# Shaping a nanobody against a HigA antidote protein

The target is a HigA family addiction module antidote protein from Alphaproteobacteria bacterium MarineAlpha3_Bin3.

Target sequence, possibly one domain of the protein: MDIFSRDVPPTHPGVILAEALENMNLKIMPAASLLGTSRQTLHKIIRGDAPITPPMALKIGTLCGNGPNLWINMQTNHDLWHEARRMRREIEGIEKAVAAR

Starting nanobody, numbered sequentially along the chain: QVQLQESGGGLVQAGGSLRLSCAASGITSNILFLAWYRQTPGKQRERIAIINNGDSSDYVDSVKGRFTISRDDAKNTMYLQMNSLIPEDTAVYYCNLSQIRNNRLKKFWGRGTQVTVSS

Predicted structure:
């Protein structure tokens, strides 16, 4: 699977969001207000300390004009890369069991 | 790979207008921003206009009210309408596209088109 073969972790979508907000001249507080969230929550997302959830992806996708799928897919790619490394032994066990069928 | 090609530059007298075009080829989905930059010799390239995928746009103060960025997604083309041109607008104009691929921001540049505004 391509996710196991990548040496470098996918960028957390919060990094991309921060750049998008900067390009729109939106500071953290006005951005949080538009997104219906707290400044603290938005800061956590931007730092990569909190996920972009589906409701937040809808809001961010509307703000930026590119729809929710781009944002949720980036979050999923990031999470899958990290989970695949954390769960490597368990996944290899499943692979062996399937191959033995 | 995305390729960008500018057109519409040229020589114009002060007070005149030009419309620049930027045709994009090889585009996949996930475009984040389209922008116009300009550069004069010996100076850094300056972003003067930007438009997101939802047609929200922003401008630097020096062109606000005179320049309009727009896009036509059916033609994969971005435009810069430049009105009330002044000699200080003389520069090479570049289009720029920001695309997200594999959780990374990738930027692509055109070759540039010269705009010369005579007094």
């Amino acid at each position: 699977m391509d996710i196991f073969s990548r040496d470098v972790p996918p960028t957390h979508p919060g990094v991309i969001l921060a750049e998008a907000l900067e390009n729109m001249n939106l500071k953290i507080m006005p951005a949080a207000s538009l997104l219906g969230t707290s400044r603290q929550t938005l800061h956590k997302i931007i730092r990569g300390d909190a996920p972009i959830t589906p409701p937040m992806a809808l809001k961010i996708g509307t703000l930026c004009g590119n729809g929710p799928n781009l944002w949720i897919n980036m979050q999923t790619n990031h999470d899958l890369w990290h989970e695949a490394r954390r769960m490597r032994r368990e996944i290899e066990g499943i692979e062996k069991a399937v191959a033995a069928r | 790979q995305v390729q960008l090609q500018e057109s519409g530059g040229g020589l114009v007298q002060a007070g005149g207008s030009l419309r620049l075009s930027c045709a994009a080829s090889g585009i996949t989905s996930n475009i984040l921003f389209l922008a116009w930059y300009r550069q004069t010799p010996g100076k850094q390239r300056e972003r003067i206009a930007i438009i997101n995928n939802g047609d929200s746009s922003d401008y630097v103060d020096s062109v606000k009210g005179r320049f309009t960025i727009s896009r036509d997604d059916a033609k994969n083309t971005m435009y810069l309408q430049m009105n009330s041109l002044i000699p200080e607008d003389t520069a090479v104009y570049y289009c720029n596209l920001s695309q997200i691929r594999n959780n990374r921001l990738k930027k692509f540049w055109g070759r540039g088109t010269q705009v010369t505004v005579s007094s």

Every structure and binding change described here is a computer prediction, not an experimental observation.

## CDR3 and the target's N-terminal region

Q: Binder R104, in CDR3, sits near R6 in a target loop. Which binds more strongly, R104->E or the starting design?

A: The variant is predicted to be far stronger and becomes the current lead. E104 forms a salt bridge with target R6, and the backbone of binder I31 gains a hydrogen bond to target N66. Turning charge repulsion into attraction is the likely reason.

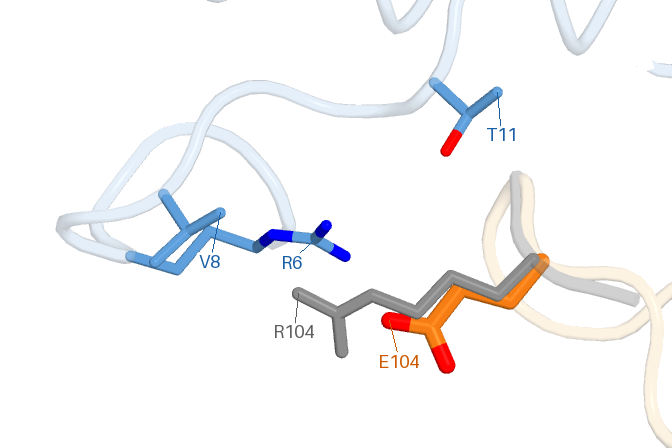
R104->E near target R6, V8 and T11, with the old side chain gray, the new one orange and target residues blue. Here and below, any dashes link polar atoms that lie close in one sampled model; the text follows the consensus of the predictions, so the two can differ.

Q: Binder G54 shares a backbone hydrogen bond with target C64, the N102 backbone bonds to target R6, and L105 rests on target E19. Claim: G54->S/N102->S/L105->Y improves on the current lead. Agree or disagree?

A: Disagree; predicted binding is worse, so the lead stays. Y105 reaches target I16 and N23, and S54 bonds to the target G65 backbone, but S102 only grazes the target and I31 loses its bond. No single change can be blamed.

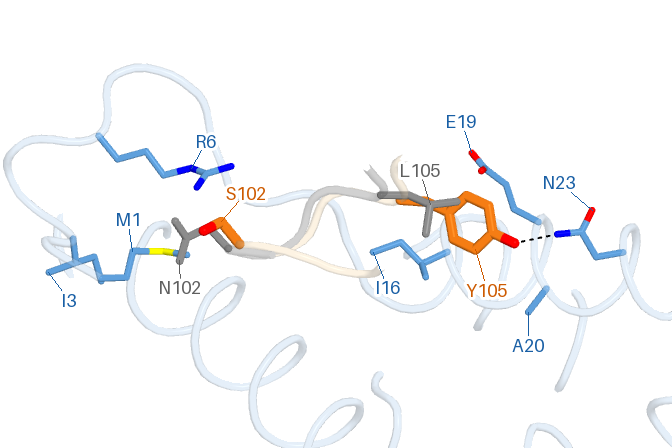
L105->Y and N102->S with target R6, I16, E19 and N23.

## Polar contacts in CDR2 and CDR3

Q: Binder N52, in CDR2, hydrogen-bonds to the backbone of target L63. Before N52->W goes on an order sheet, does it hurt binding?

A: No, it is predicted to be essentially neutral, and it is not kept. W52 lies against target M24, while binder N53 trades its bond to the target backbone at G65 for bonds at T62 and L63. These gains may offset the losses.

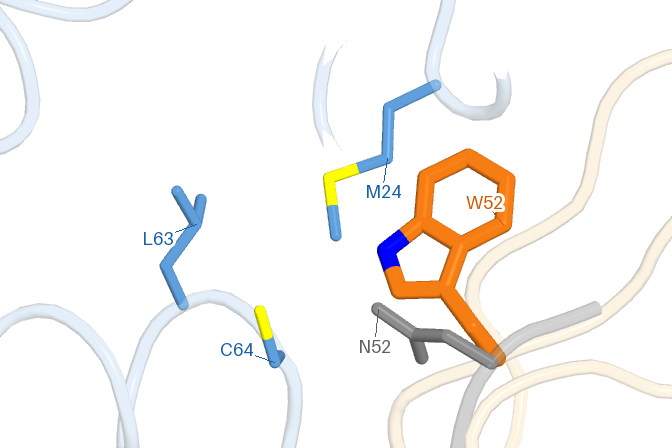
N52->W with target M24, L63 and C64.

Q: Binder N103, in CDR3, nestles against target P10 and M74 and hydrogen-bonds with T11, M74 and N77. Is N103->L likely to reinforce the interaction?

A: No, modelled binding is severely undermined, and the lead stands. The variant cannot be placed reliably on the target. Leucine is close to asparagine in size but lacks its amide, so lost hydrogen bonding is a plausible cause.

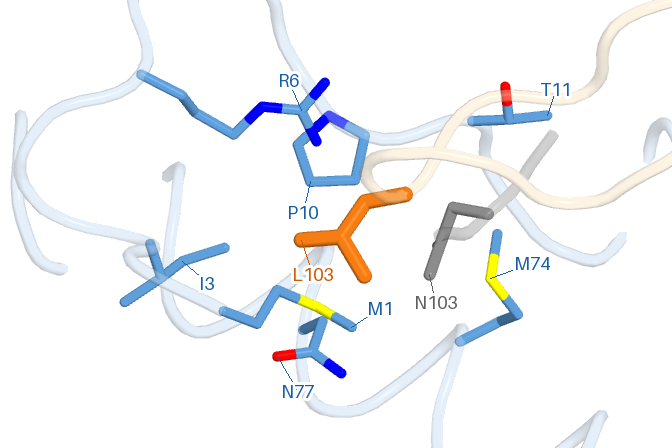
N103->L with target P10, T11, M74 and N77.

## Around target N23 and M24

Q: Binder F33 and I50 both lean on target N23, while N52 bonds to the target L63 backbone. Would you expect F33->D/I50->S/N52->F to destabilise the complex?

A: Yes, a large destabilisation is predicted, and the set is dropped. D33 hydrogen-bonds to target N23, S50 hardly reaches it, and F52 covers N23 and M24. Lost packing and a partly buried charge could both contribute, though this step cannot separate them.

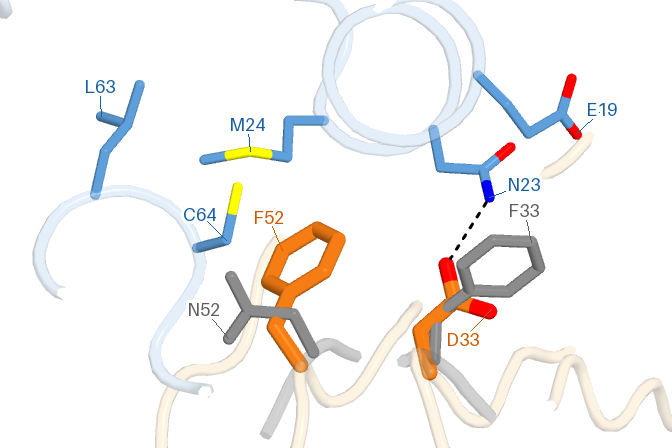
N52->F and F33->D with target E19, N23, M24, L63 and C64.

Q: Binder S56, in CDR2, only brushes target M24. Might S56->Y bind more poorly?

A: No; it is expected to bind better, and it joins R104->E in the current lead. Y56 packs against target M24 and hydrogen-bonds to its backbone, while binder R47 gains a bond to the target N23 backbone. Tyrosine seems to span a gap that serine cannot, offering the methionine an aromatic surface.

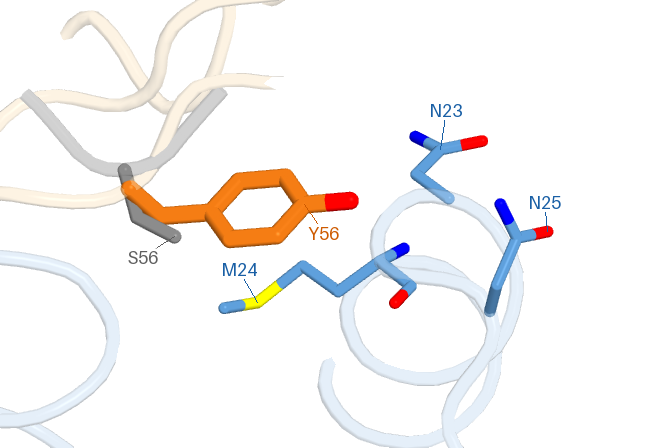
S56->Y with target N23, M24 and N25.

## The target backbone at T11, M74, L63 and C64

Q: Binder N103 still links target T11, M74 and N77. Rank N103->T against the current lead: which binds more strongly?

A: The lead does, by a wide predicted margin, and it stays. T103 merely touches target N77, and several binder contacts with target C64 disappear. Threonine is polar, but probably too short to reproduce the amide's hydrogen bonds.

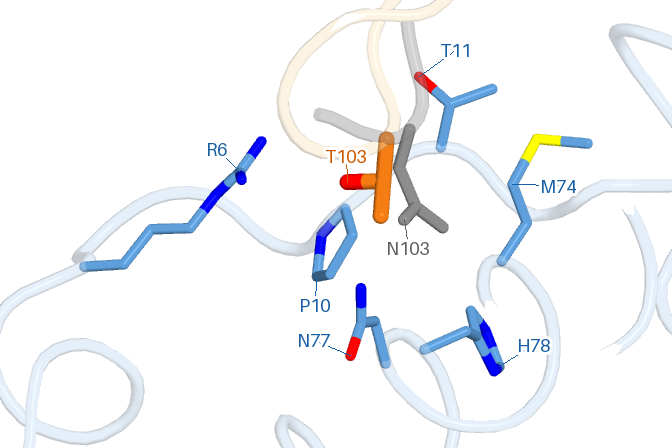
N103->T with target P10, T11, M74 and N77.

Q: Binder N52 bonds to the target L63 backbone and sits against C64. Claim: N52->I makes a better binder. Agree or disagree?

A: Disagree; computed binding is far worse, and the change is discarded. I52 touches target N23, M24 and C64, but its side chain cannot hydrogen-bond, and binder I31 and L32 lose their contacts. Since tryptophan is tolerated here, the lost bond is unlikely to be the whole story; isoleucine's branched shape may also fit poorly.

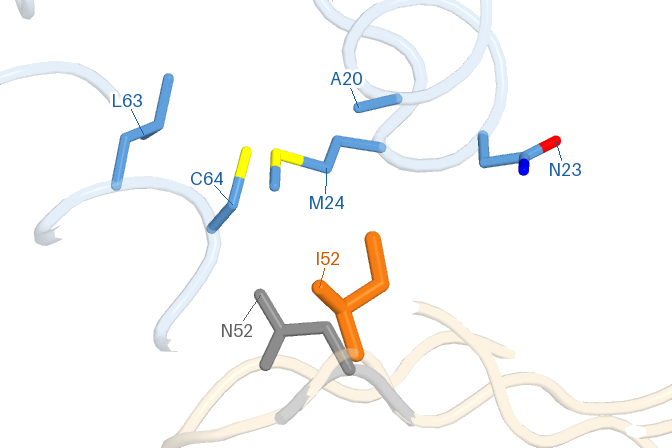
N52->I with target N23, M24, L63 and C64.

Q: Binder G54, in CDR2, bonds backbone to backbone with target C64. Before I order G54->Y, does it hurt binding?

A: Yes, predicted binding suffers badly, so G54 stays. Y54 only skims target G65, the bond to C64 goes, and binder I31 and L32 again lose their contacts. A bulky ring probably keeps this loop from approaching closely.

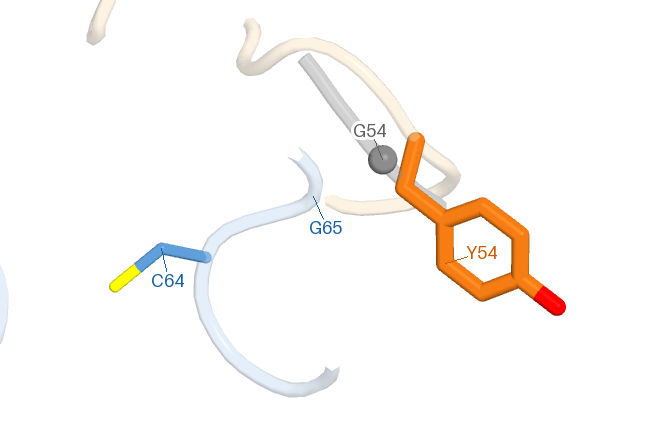
G54->Y with target C64 and G65.

Q: Binder L32 touches target C64, Y56 holds target M24, and N103 bonds with target T11, M74 and N77. Is L32->T/Y56->W/N103->V likely to reinforce the interaction?

A: No, it is predicted to weaken it greatly, and the lead is unchanged. No dependable bound arrangement emerges. Losing N103 could be enough, judging by earlier steps, but the other changes are not tested alone.

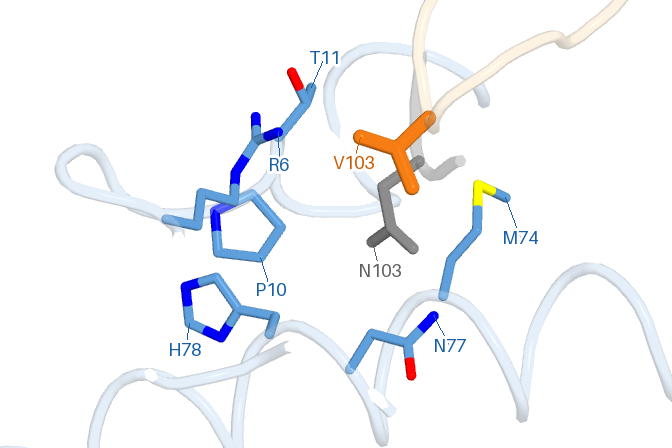
N103->V with target P10, T11, M74 and N77.

## Beside target R6 and N23

Q: Binder N102 hydrogen-bonds to target R6 through its backbone. Would you expect N102->E to destabilise the complex?

A: No, modelled stability stays about the same, and the change is not adopted. E102 makes only glancing contact with target I3 and R6, while binder E104 gains a bond to the target T11 backbone, perhaps an even trade. An acid near an arginine does not guarantee a salt bridge.

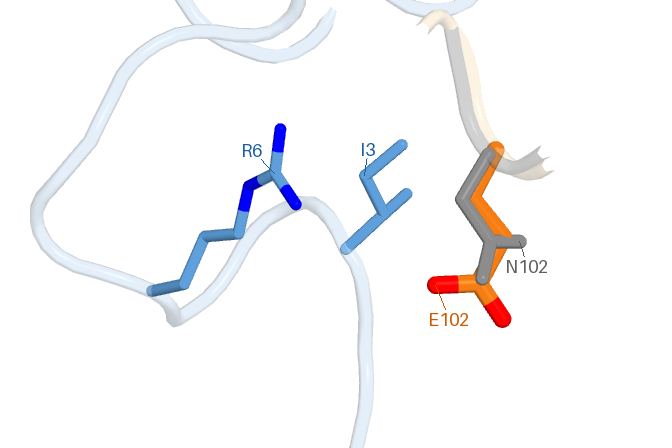
N102->E with target I3 and R6.

Q: Binder I50, in CDR2, rests against target N23. Might I50->L bind more poorly?

A: No; similar binding is expected, and the lead keeps I50. L50 scarcely meets target N23, which suggests that this contact can loosen at little cost when the side chain stays hydrophobic and similar in size.

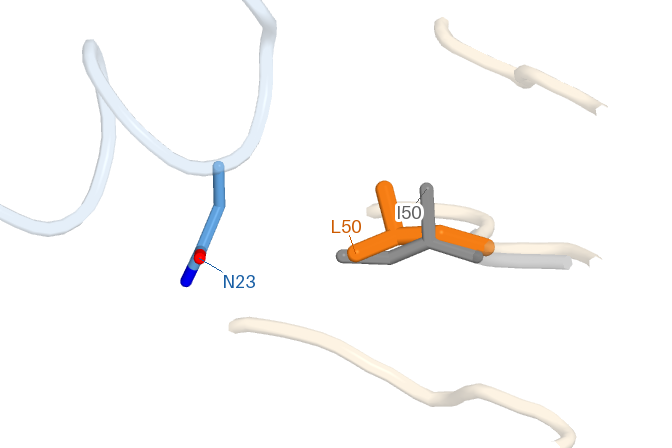
I50->L with target N23.

## The target surface from L63 to N77

Q: Binder N53 contacts target C64, G65 and N66, I100 sits among target I16, L70, W71 and M74, and N103 bonds with target T11, M74 and N77. Which binds more strongly, N53->H/I100->D/N103->W or the current lead?

A: The lead is predicted to be far stronger and is retained. The variant finds no convincing position on the target. A charge in a hydrophobic patch and the loss of N103's amide are both plausible causes, but neither is isolated here.

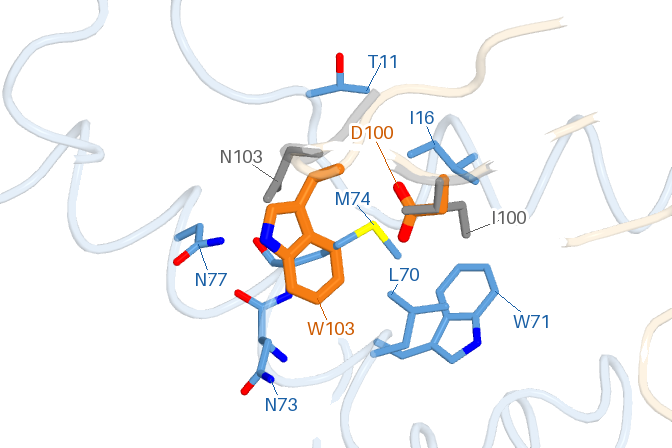
N103->W and I100->D, overlaid on the lead's pose, with target T11, I16, L70, W71, M74 and N77.

Q: Binder N52 lies against target C64 and bonds to the L63 backbone. Claim: N52->D binds better than the current lead. Agree or disagree?

A: Disagree; it is predicted to bind far worse and is set aside. Its placement is too uncertain to read contacts from. Aspartate keeps asparagine's shape but cannot donate a hydrogen bond to a backbone carbonyl, and it likely adds a costly charge without tryptophan's compensating packing.

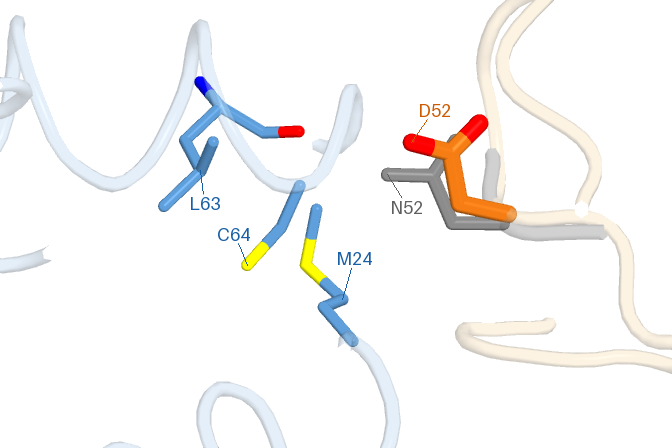
N52->D, overlaid on the lead's pose, with target M24, L63 and C64.

## Across the CDR loops

Q: Binder L32 touches target C64, I50 touches target N23, and E104 pairs with target R6 and bonds to T11. Before ordering L32->I/I50->R/E104->N, should I expect it to hurt binding?

A: Yes, computed binding drops sharply, and the lead holds. The nanobody shifts: I32 meets target I16, R50 forms salt bridges with target E19 and E22, and N104 hydrogen-bonds to target R6, P9 and T11. The new contacts apparently fail to repay the shift and the lost R6 salt bridge, though each change's share is unknown.

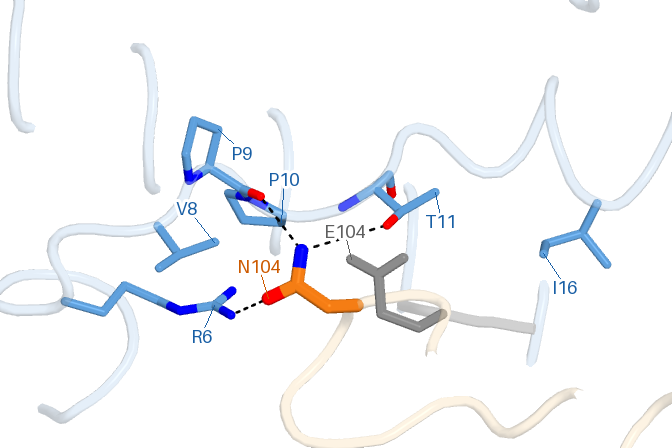
E104->N with target R6, P9, P10 and T11.

Q: The backbones of binder G54 and N102 bond to target C64 and R6 respectively, while binder K106 has no lasting contact. Is G54->A/N102->D/K106->E likely to reinforce the interaction?

A: Yes, predicted binding improves, and all three changes enter the current lead. A54 lightly touches target T62 through G65, and D102 keeps the backbone bond to target R6. Binder E104 gains a bond with target T11 as N103 loses one. These contacts do not clearly explain the gain, although a more negative CDR3 may suit the region around R6.

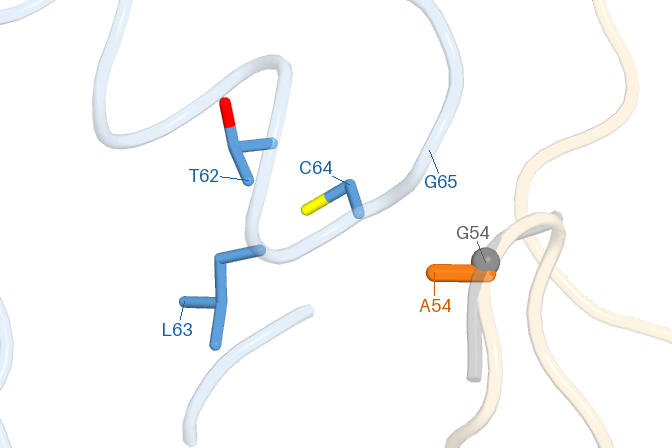
G54->A with target T62, L63, C64 and G65.

Q: Binder N53 bonds to the target backbone at C64 and G65, A54 skims the same stretch, and K107 forms a salt bridge with target E19. Would you expect N53->R/A54->Y/K107->Y to destabilise the complex?

A: Yes, the modelled complex is much less stable, and the set is rejected. R53 hardly contacts target G65, Y54 presses against it, and Y107 offers target E19 a hydrogen bond in place of the salt bridge. Crowding in CDR2 would fit the earlier G54->Y result, but all three changes may contribute.

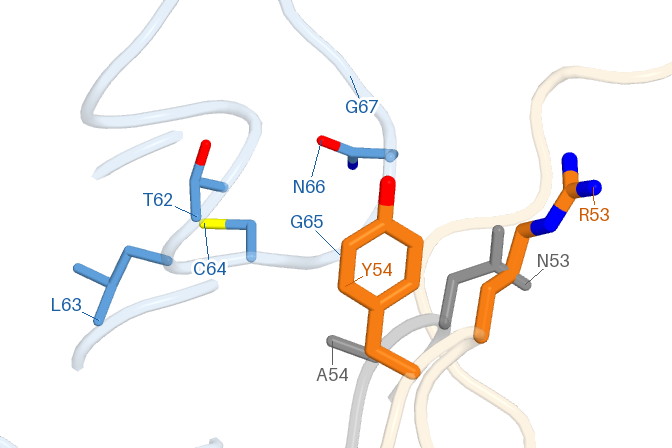
N53->R and A54->Y with target T62 through G67.

## The whole interface

The best design carries G54->A/S56->Y/N102->D/R104->E/K106->E. It is predicted to bind far better than the starting nanobody, with a confidently modelled interface.

Final sequence: QVQLQESGGGLVQAGGSLRLSCAASGITSNILFLAWYRQTPGKQRERIAIINNADYSDYVDSVKGRFTISRDDAKNTMYLQMNSLIPEDTAVYYCNLSQIRDNELEKFWGRGTQVTVSS

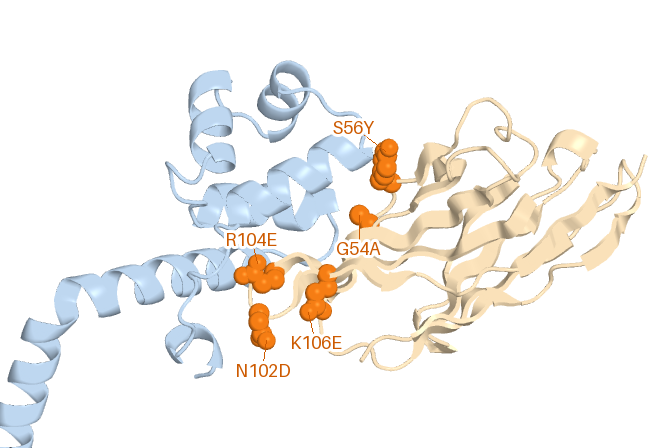
The final complex, with the target pale blue, the binder pale orange and side chains that differ from the start as orange spheres.

In the binder's CDR3, the predictions favor an acid at 104 facing target R6, and asparagine at 103 to hydrogen-bond with target T11, M74 and N77. Hydrophobic I100 against target I16, L70, W71 and M74 also looks worth keeping, as does positive K107 opposite target E19, though neither is tested alone.

In CDR2, they favor tyrosine at 56 against target M24, a small residue at 54, and asparagines at 52 and 53 to bond with the target backbone from L63 to G65. Tryptophan at 52 is tolerated without gain. Binder F33, R47 and I50 complete the surface around target N23, and the benefit of A54, D102 and E106 is predicted only for the set.

The predictions argue against a positive charge at binder position 104, replacing N103, isoleucine or aspartate at 52, and a bulky ring at 54.